Side-chain replacements in a minibinder against an LPP20-like protein

The target is a lipoprotein LPP20-like domain-containing protein from Rhodobacterales, or possibly one domain of it: MIKTCAAFTIALALGACNMNAHAPYNAAGISPAAKEVLEIETALRGTDAAVIQQTVPPIIGTGYATISAQPAHNINQKRLMAIRVARLDAMRDLTEQVHGLRLSAQTTVVDAVLQNDTTRASVDGTIRGARTVRINPVGRDTYEVVLELDRDMIARIMMAVR

The starting design is a minibinder of 85 residues: SASDAEVFAAAFRVIDALSAGKDARALAAELKRLVRSMDDKDGIKKDLEILASFLREIVKKGGFSDEQRKDALELADFLRQVAAQ

Predicted complex (target, then binder):
Amino acid sequence: MIKTCAAFTIALALGACNMNAHAPYNAAGISPAAKEVLEIETALRGTDAAVIQQTVPPIIGTGYATISAQPAHNINQKRLMAIRVARLDAMRDLTEQVHGLRLSAQTTVVDAVLQNDTTRASVDGTIRGARTVRINPVGRDTYEVVLELDRDMIARIMMAVR
Amino acid sequence: SASDAEVFAAAFRVIDALSAGKDARALAAELKRLVRSMDDKDGIKKDLEILASFLREIVKKGGFSDEQRKDALELADFLRQVAAQ
């Protein structure tokens, strides 16, 4: 007896709040696992760009900066500058991940960005708007900043590169 | 009138007190007074946005009373409002 659990709870919303929690994929526990897996695989293959955008998980960028290394006169200015630099480092990490997203077997987001200045400006602007998830001191001398591009922001990027 | 350095020092006194689980209400009031007393805020608006974001992150971690969370969020809203002017 094979229990198949294939419930994909994928965060959804391209301008709509069809929000599901960050849940693992599940399946019903009664039918053969092979049938359930095939049904899920077929649905994912048939997904168009808009549905894929609705199912893409958020992208997380992380950045770090050392307080003592900042060129400022006092400790509080150094702390502020370190947070700014860590945020910029997190945006650089996000940009690398976004540029590597595949549009087809032959094309990535960076390919589209290199071809069109309007596309580049739109993608960069969306990345700059990434949500701050965390600002953390790490040890005594480092700030960590974590940024998130949510589903709606990723959808905007994917539309801009078309 | 308050200088950028005085504002930043007051801001990190609030942040350090909140991070240590201490009462920051008097420190928050002092920060607001200093910000209101500045002649020219244009040079620090981005810094005020960062400080507002940091305050929101501190209280998001939990371990704060409802009153402490409310006070910190009001301070964060104040700083962001000033930055938007």

The site on the target has a helical part and a strand part. The helical part offers nonpolar Leu80 and Ile83 among Asn76, Gln77, Arg79, Arg84 and Arg87. The strands contribute Arg131 through Pro137, together with Tyr143. Everything said here about structures and binding outcomes comes from computed predictions, not from measurement.

In the starting design, the binder's first helix brings Phe8, Phe12 and Asp16 to the helical part. Its third helix spans both parts with Asp47, Ile50, Leu51, Phe54 and Glu57.

What does F54Y, in the binder's third helix, do? It is predicted to improve binding and is kept. Like phenylalanine, tyrosine rests against target Ile83, Ile135 and Tyr143. Elsewhere, binder Ile50 gains contact with target Leu80, and binder Glu57 with target Val133. The ring still bridges both parts of the site, and its added hydroxyl may help the helix settle more closely.

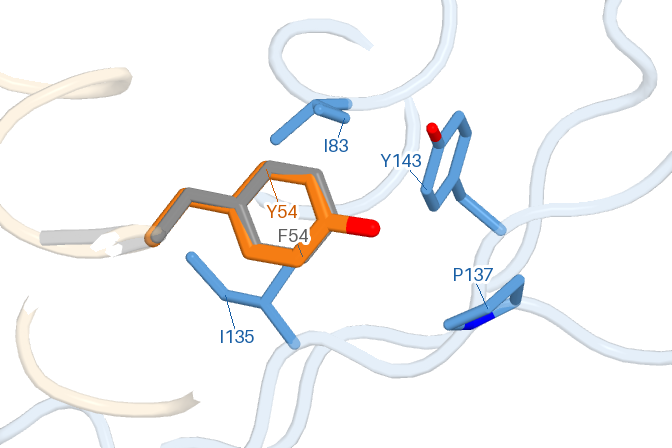
F54Y beside target Ile83, Ile135 and Tyr143, with the old side chain in gray, the new one in orange and target residues in blue. In every panel, a dashed line is a polar contact in that particular model; the text goes by what most predictions agree on, which may be fewer bonds.

How does E57Y, one turn further along, fare? It comes out ahead in the prediction and is carried forward. The glutamate lies against target Val133 and Arg134, whereas the tyrosine lies against Arg134 and Ile135. A broad ring probably covers the isoleucine and the arginine's carbon chain better than a carboxylate can.

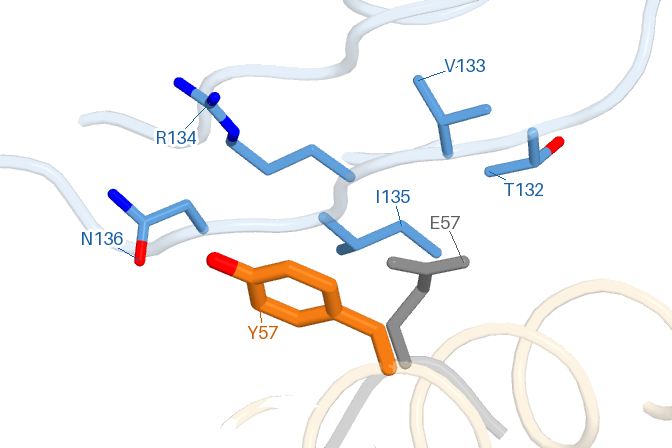
E57Y beside the target stretch from Thr132 to Asn136.

What happens with Y54M? Predicted binding is much weaker than for the best design so far, so Tyr54 stays. Methionine still reaches target Ile83, Ile135 and Tyr143, but it lacks the hydrogen bond that Tyr54 makes to Tyr143 at this stage. Binder Tyr57 also loses touch with target Ile135. A flexible nonpolar chain seems a poor substitute for a rigid ring with a polar tip.

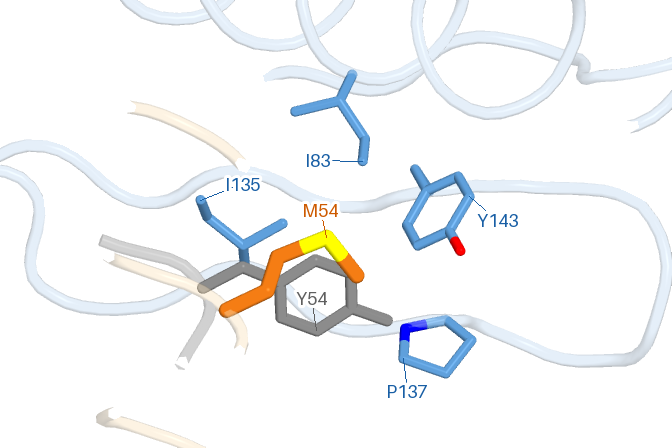
Y54M with target Ile83, Ile135, Pro137 and Tyr143.

What is the effect of D47P, earlier in the third helix? It is predicted to destabilize the complex severely and is dropped. Binder Asp47 touches target Leu80 and forms a salt bridge with Arg84. The proline variant cannot be placed reliably on the target, so its contacts are unknown. Proline removes the charge and also lacks the backbone hydrogen used in helical bonding, and either could matter.

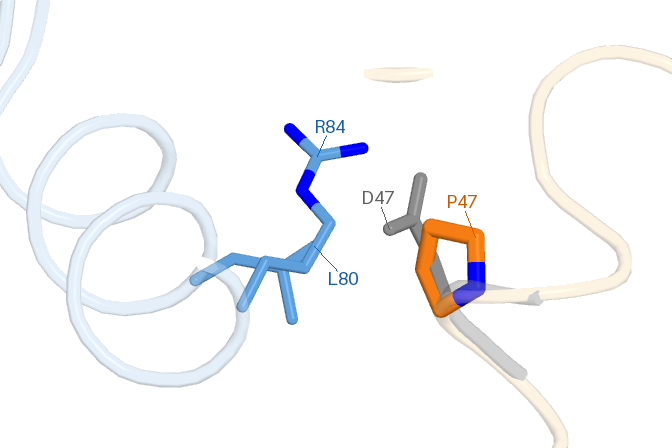
D47P overlaid on the earlier design's pose, near target Leu80 and Arg84.

Does Y57W change the picture? Predicted binding is about the same, and Tyr57 is retained. Tryptophan covers the same target residues, Arg134 and Ile135, and adds a hydrogen bond to the Ile135 backbone. That bond brings no evident advantage, which suggests that the shared aromatic surface is what counts.

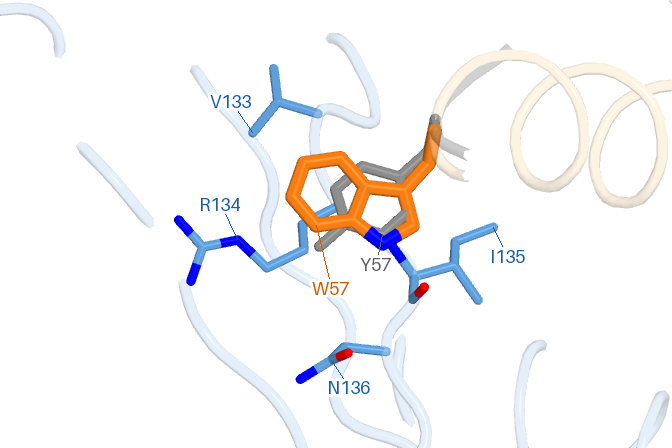
Y57W next to target Val133, Arg134, Ile135 and Asn136.

What follows from F12N, in the first helix? The variant comes out far behind in the prediction and is set aside. In the best design so far, Phe12 nestles among target Asn76, Arg79, Leu80 and Ile83. With asparagine, no dependable binding arrangement emerges. A small polar amide probably cannot replace the ring's nonpolar surface.

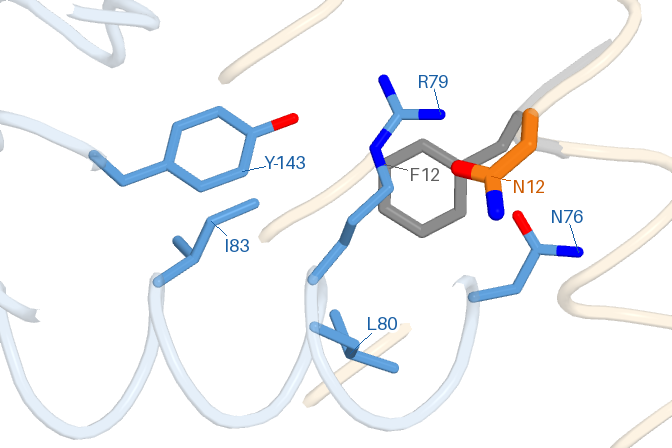
F12N superimposed on the earlier design's pose, with target Asn76, Arg79, Leu80 and Ile83.

How does the design respond to S53D, in the third helix? The predicted effect is positive, and Asp53 joins the best design so far. Serine only grazes target Thr132 and Ile135, while aspartate sits against Thr132. Its longer side chain may close a gap, and a carboxylate is a suitable partner for a threonine hydroxyl.

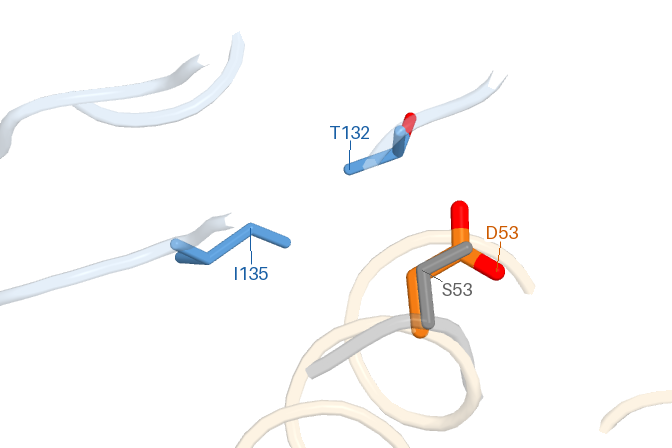
S53D beside target Thr132 and Ile135.

What do A9E and F12E do together in the first helix? They are predicted to impair binding greatly, and neither is kept. Binder Ala9 just brushes target Asn76, while Phe12 lies against Asn76, Arg79 and Leu80. The variant's placement is too uncertain to read contacts from. Losing the ring is a plausible cause, given F12N, but this step does not separate the two replacements.

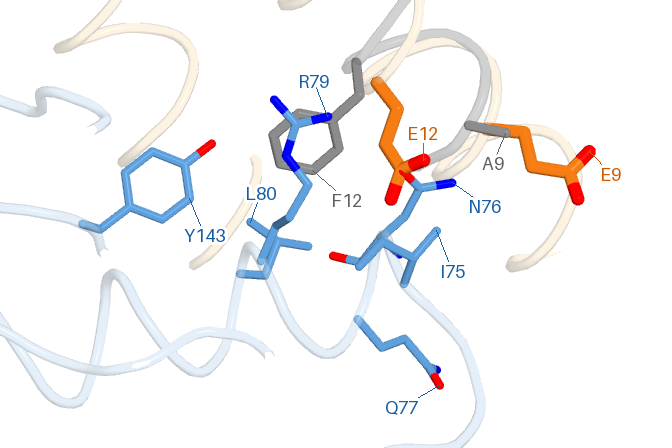
A9E and F12E laid onto the earlier design's pose, near target Asn76, Arg79 and Leu80.

And what about F12W? Predicted binding is weaker, so Phe12 remains. Tryptophan keeps the contacts with target Asn76, Arg79 and Leu80 and adds a hydrogen bond to the Asn76 backbone. However, binder Tyr54 loses its hydrogen bond to target Tyr143. The bulkier ring may shift the binder enough to disturb the neighboring helix's fit.

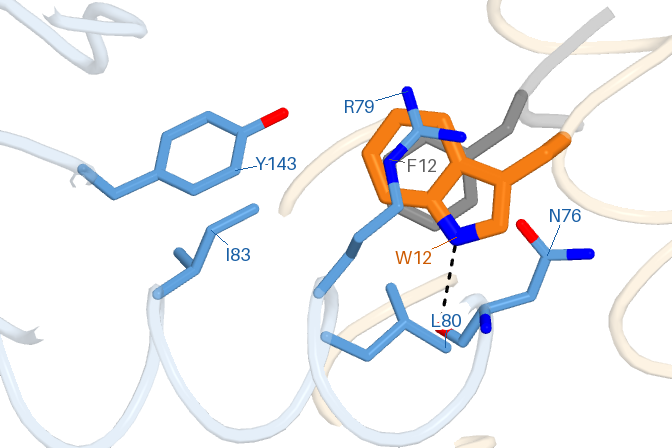
F12W among target Asn76, Arg79, Leu80, Ile83 and Tyr143.

What comes of pairing R13K, in the first helix, with K46E, in the third? The pair is predicted to stabilize the complex, and both are carried forward. Binder position 13 has no lasting contact with the target in either form. Lys46 scarcely meets target Arg84, whereas Glu46 rests against it and forms a salt bridge. Reversing the charge beside that arginine is a reasonable explanation, although neither replacement is tested alone.

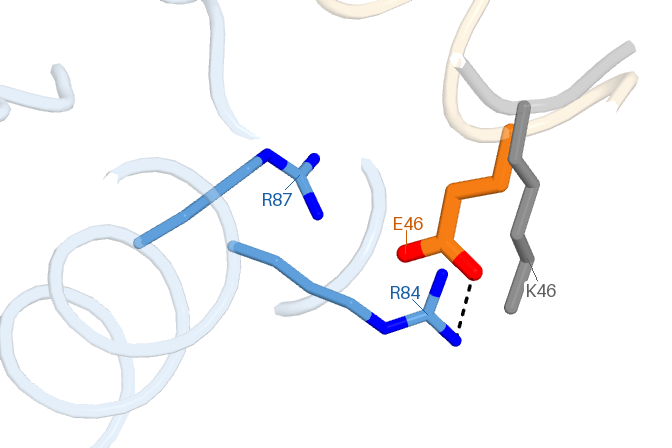
K46E near target Arg84 and Arg87.

How do A9K and D39S fare together? They come out about level with the best design so far in the prediction and are not adopted. Binder Lys9, like alanine, only skims target Asn76. Position 39 lies in a binder loop and makes no persistent target contact before or after. Both positions appear peripheral to the interface.

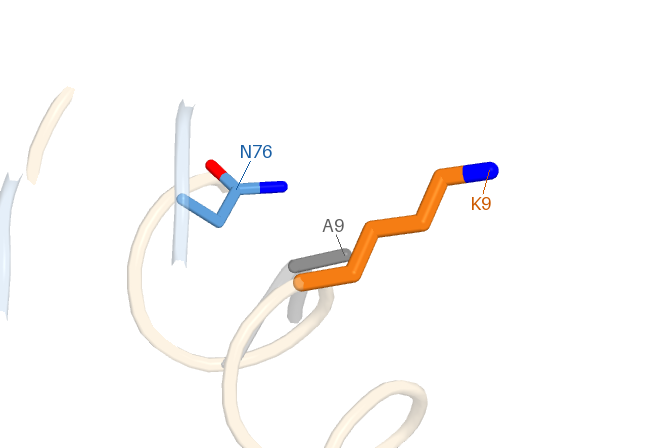
A9K beside target Asn76.

What does Y54I bring? The predicted effect is strongly negative, and the tyrosine stays. Isoleucine touches only target Ile135, giving up Ile83 and both the contact and the hydrogen bond with Tyr143. This branched side chain seems too short to span the site.

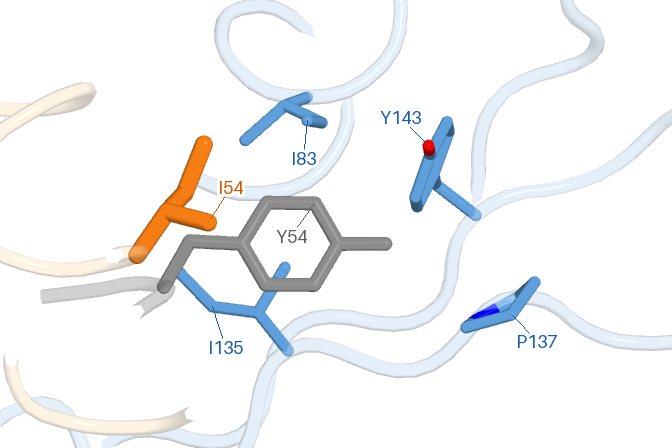
Y54I with target Ile83, Ile135, Pro137 and Tyr143.

Where does E46N leave the design? Predicted binding is essentially unchanged, and Glu46 is retained. Asparagine gives up the salt bridge to target Arg84 and has no regular target contact. The bridge therefore looks dispensable. The earlier gain may owe more to removing lysine's positive charge, though a contribution from R13K cannot be excluded.

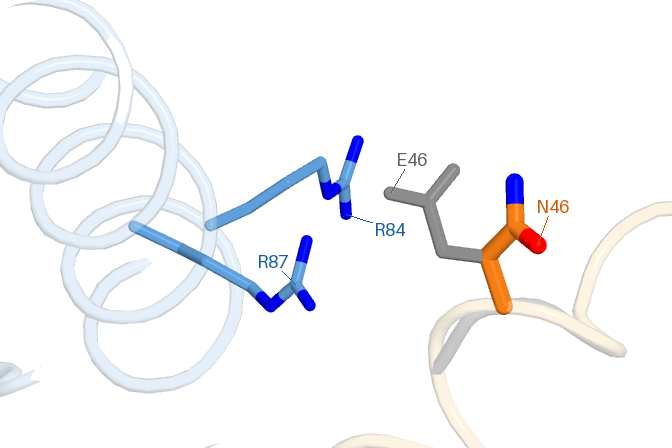
E46N near target Arg84 and Arg87.

How does D47I compare? It falls far behind in the prediction and is discarded. In the best design so far, Asp47 touches target Leu80 but no longer bridges to Arg84, and isoleucine touches Leu80 too. The losses lie further along the helix: binder Asp53 leaves target Thr132, Tyr54 leaves target Tyr143, and Tyr57 leaves target Arg134. The local contacts do not explain this, but the bulkier, branched side chain may displace the helix.

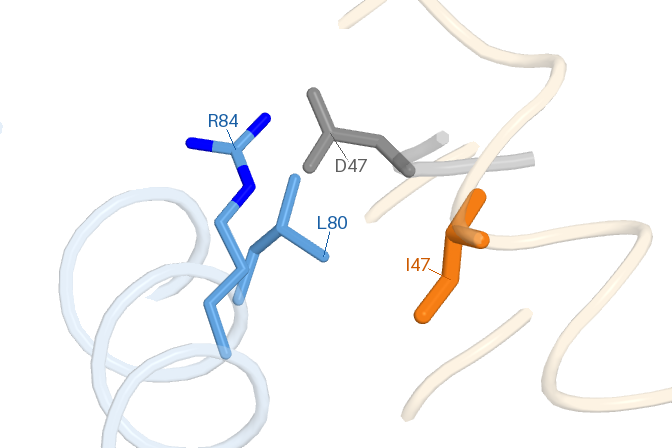
D47I beside target Leu80 and Arg84.

What results from combining E46D and I50F in the third helix? This step is predicted to impair binding sharply, and neither replacement is kept. Beforehand, binder Glu46 pairs with target Arg84, and Ile50 fits against target Ile83 and Arg84. Afterward, the prediction offers no trustworthy arrangement of the complex. Since position 46 tolerates asparagine, crowding by Phe50 is a possible cause, but it is not isolated.

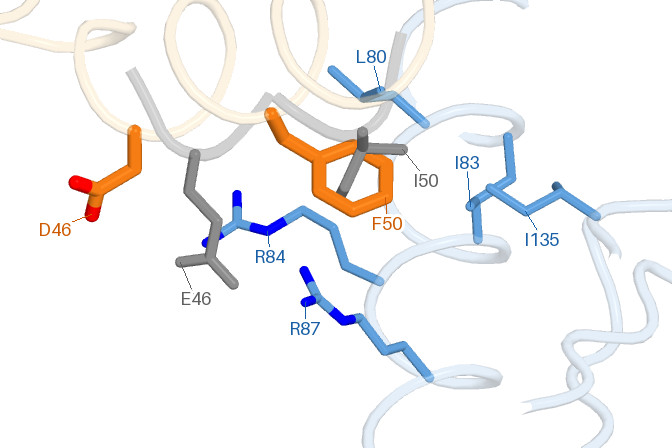
E46D and I50F overlaid on the earlier design's pose, with target Leu80, Ile83, Arg84 and Arg87.

What happens with Y54V? Predicted binding is far weaker, and Tyr54 stays. Valine reaches target Ile135 but neither Ile83 nor Tyr143, and binder Asp53 loses its contact and hydrogen bond with target Thr132. As with isoleucine, a short side chain apparently leaves this part of the interface underfilled.

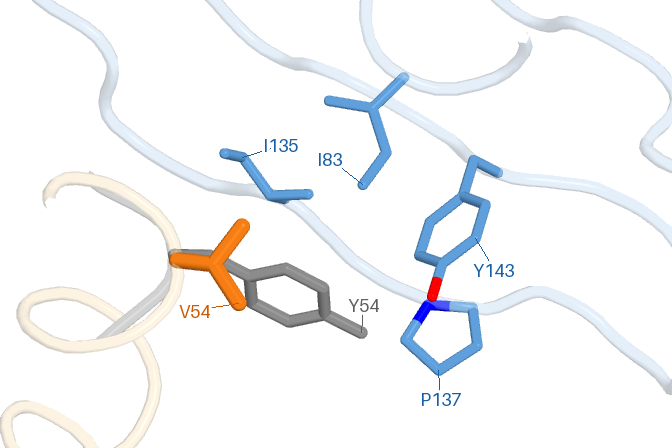
Y54V with target Ile83, Ile135, Pro137 and Tyr143.

The best design overall carries R13K, K46E, S53D, F54Y and E57Y. It comes out far ahead of the start in the prediction, with a confidently modelled interface.

Its sequence is: SASDAEVFAAAFKVIDALSAGKDARALAAELKRLVRSMDDKDGIKEDLEILADYLRYIVKKGGFSDEQRKDALELADFLRQVAAQ

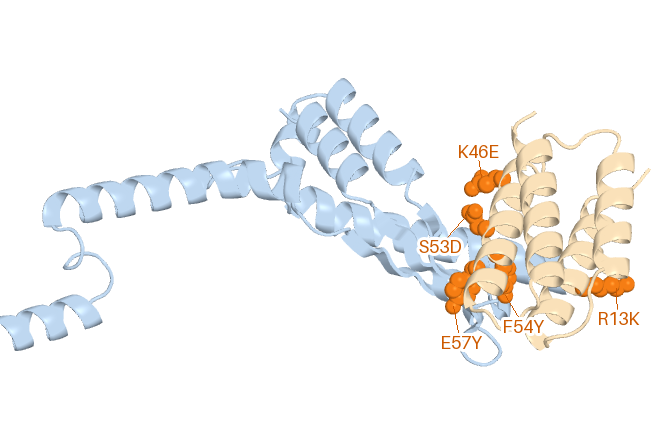
The whole final complex, with the target in pale blue, the binder in pale orange and the side chains that differ from the start as orange spheres.

Against this target, the predictions favor a nonpolar, largely aromatic center with polar or acidic edges. On the binder's first helix, Phe8 and Phe12 cover the area around target Leu80, and Asp16 pairs with target Arg79. Of these, only position 12 is varied, and there phenylalanine is favored over tryptophan and strongly favored over asparagine.

On the third helix, the predictions favor tyrosine at 54, where it spans target Ile83, Ile135 and Tyr143 and hydrogen-bonds to Tyr143. They also favor tyrosine or tryptophan at 57, over target Arg134 and Ile135, and aspartate at 53, beside target Thr132. Glutamate and asparagine serve about equally at 46, while binder Ile50 and Leu51 supply nonpolar contact with the helical part of the site. The predictions argue against methionine, isoleucine or valine at 54, proline or isoleucine in place of Asp47, and the pairs A9E with F12E and E46D with I50F.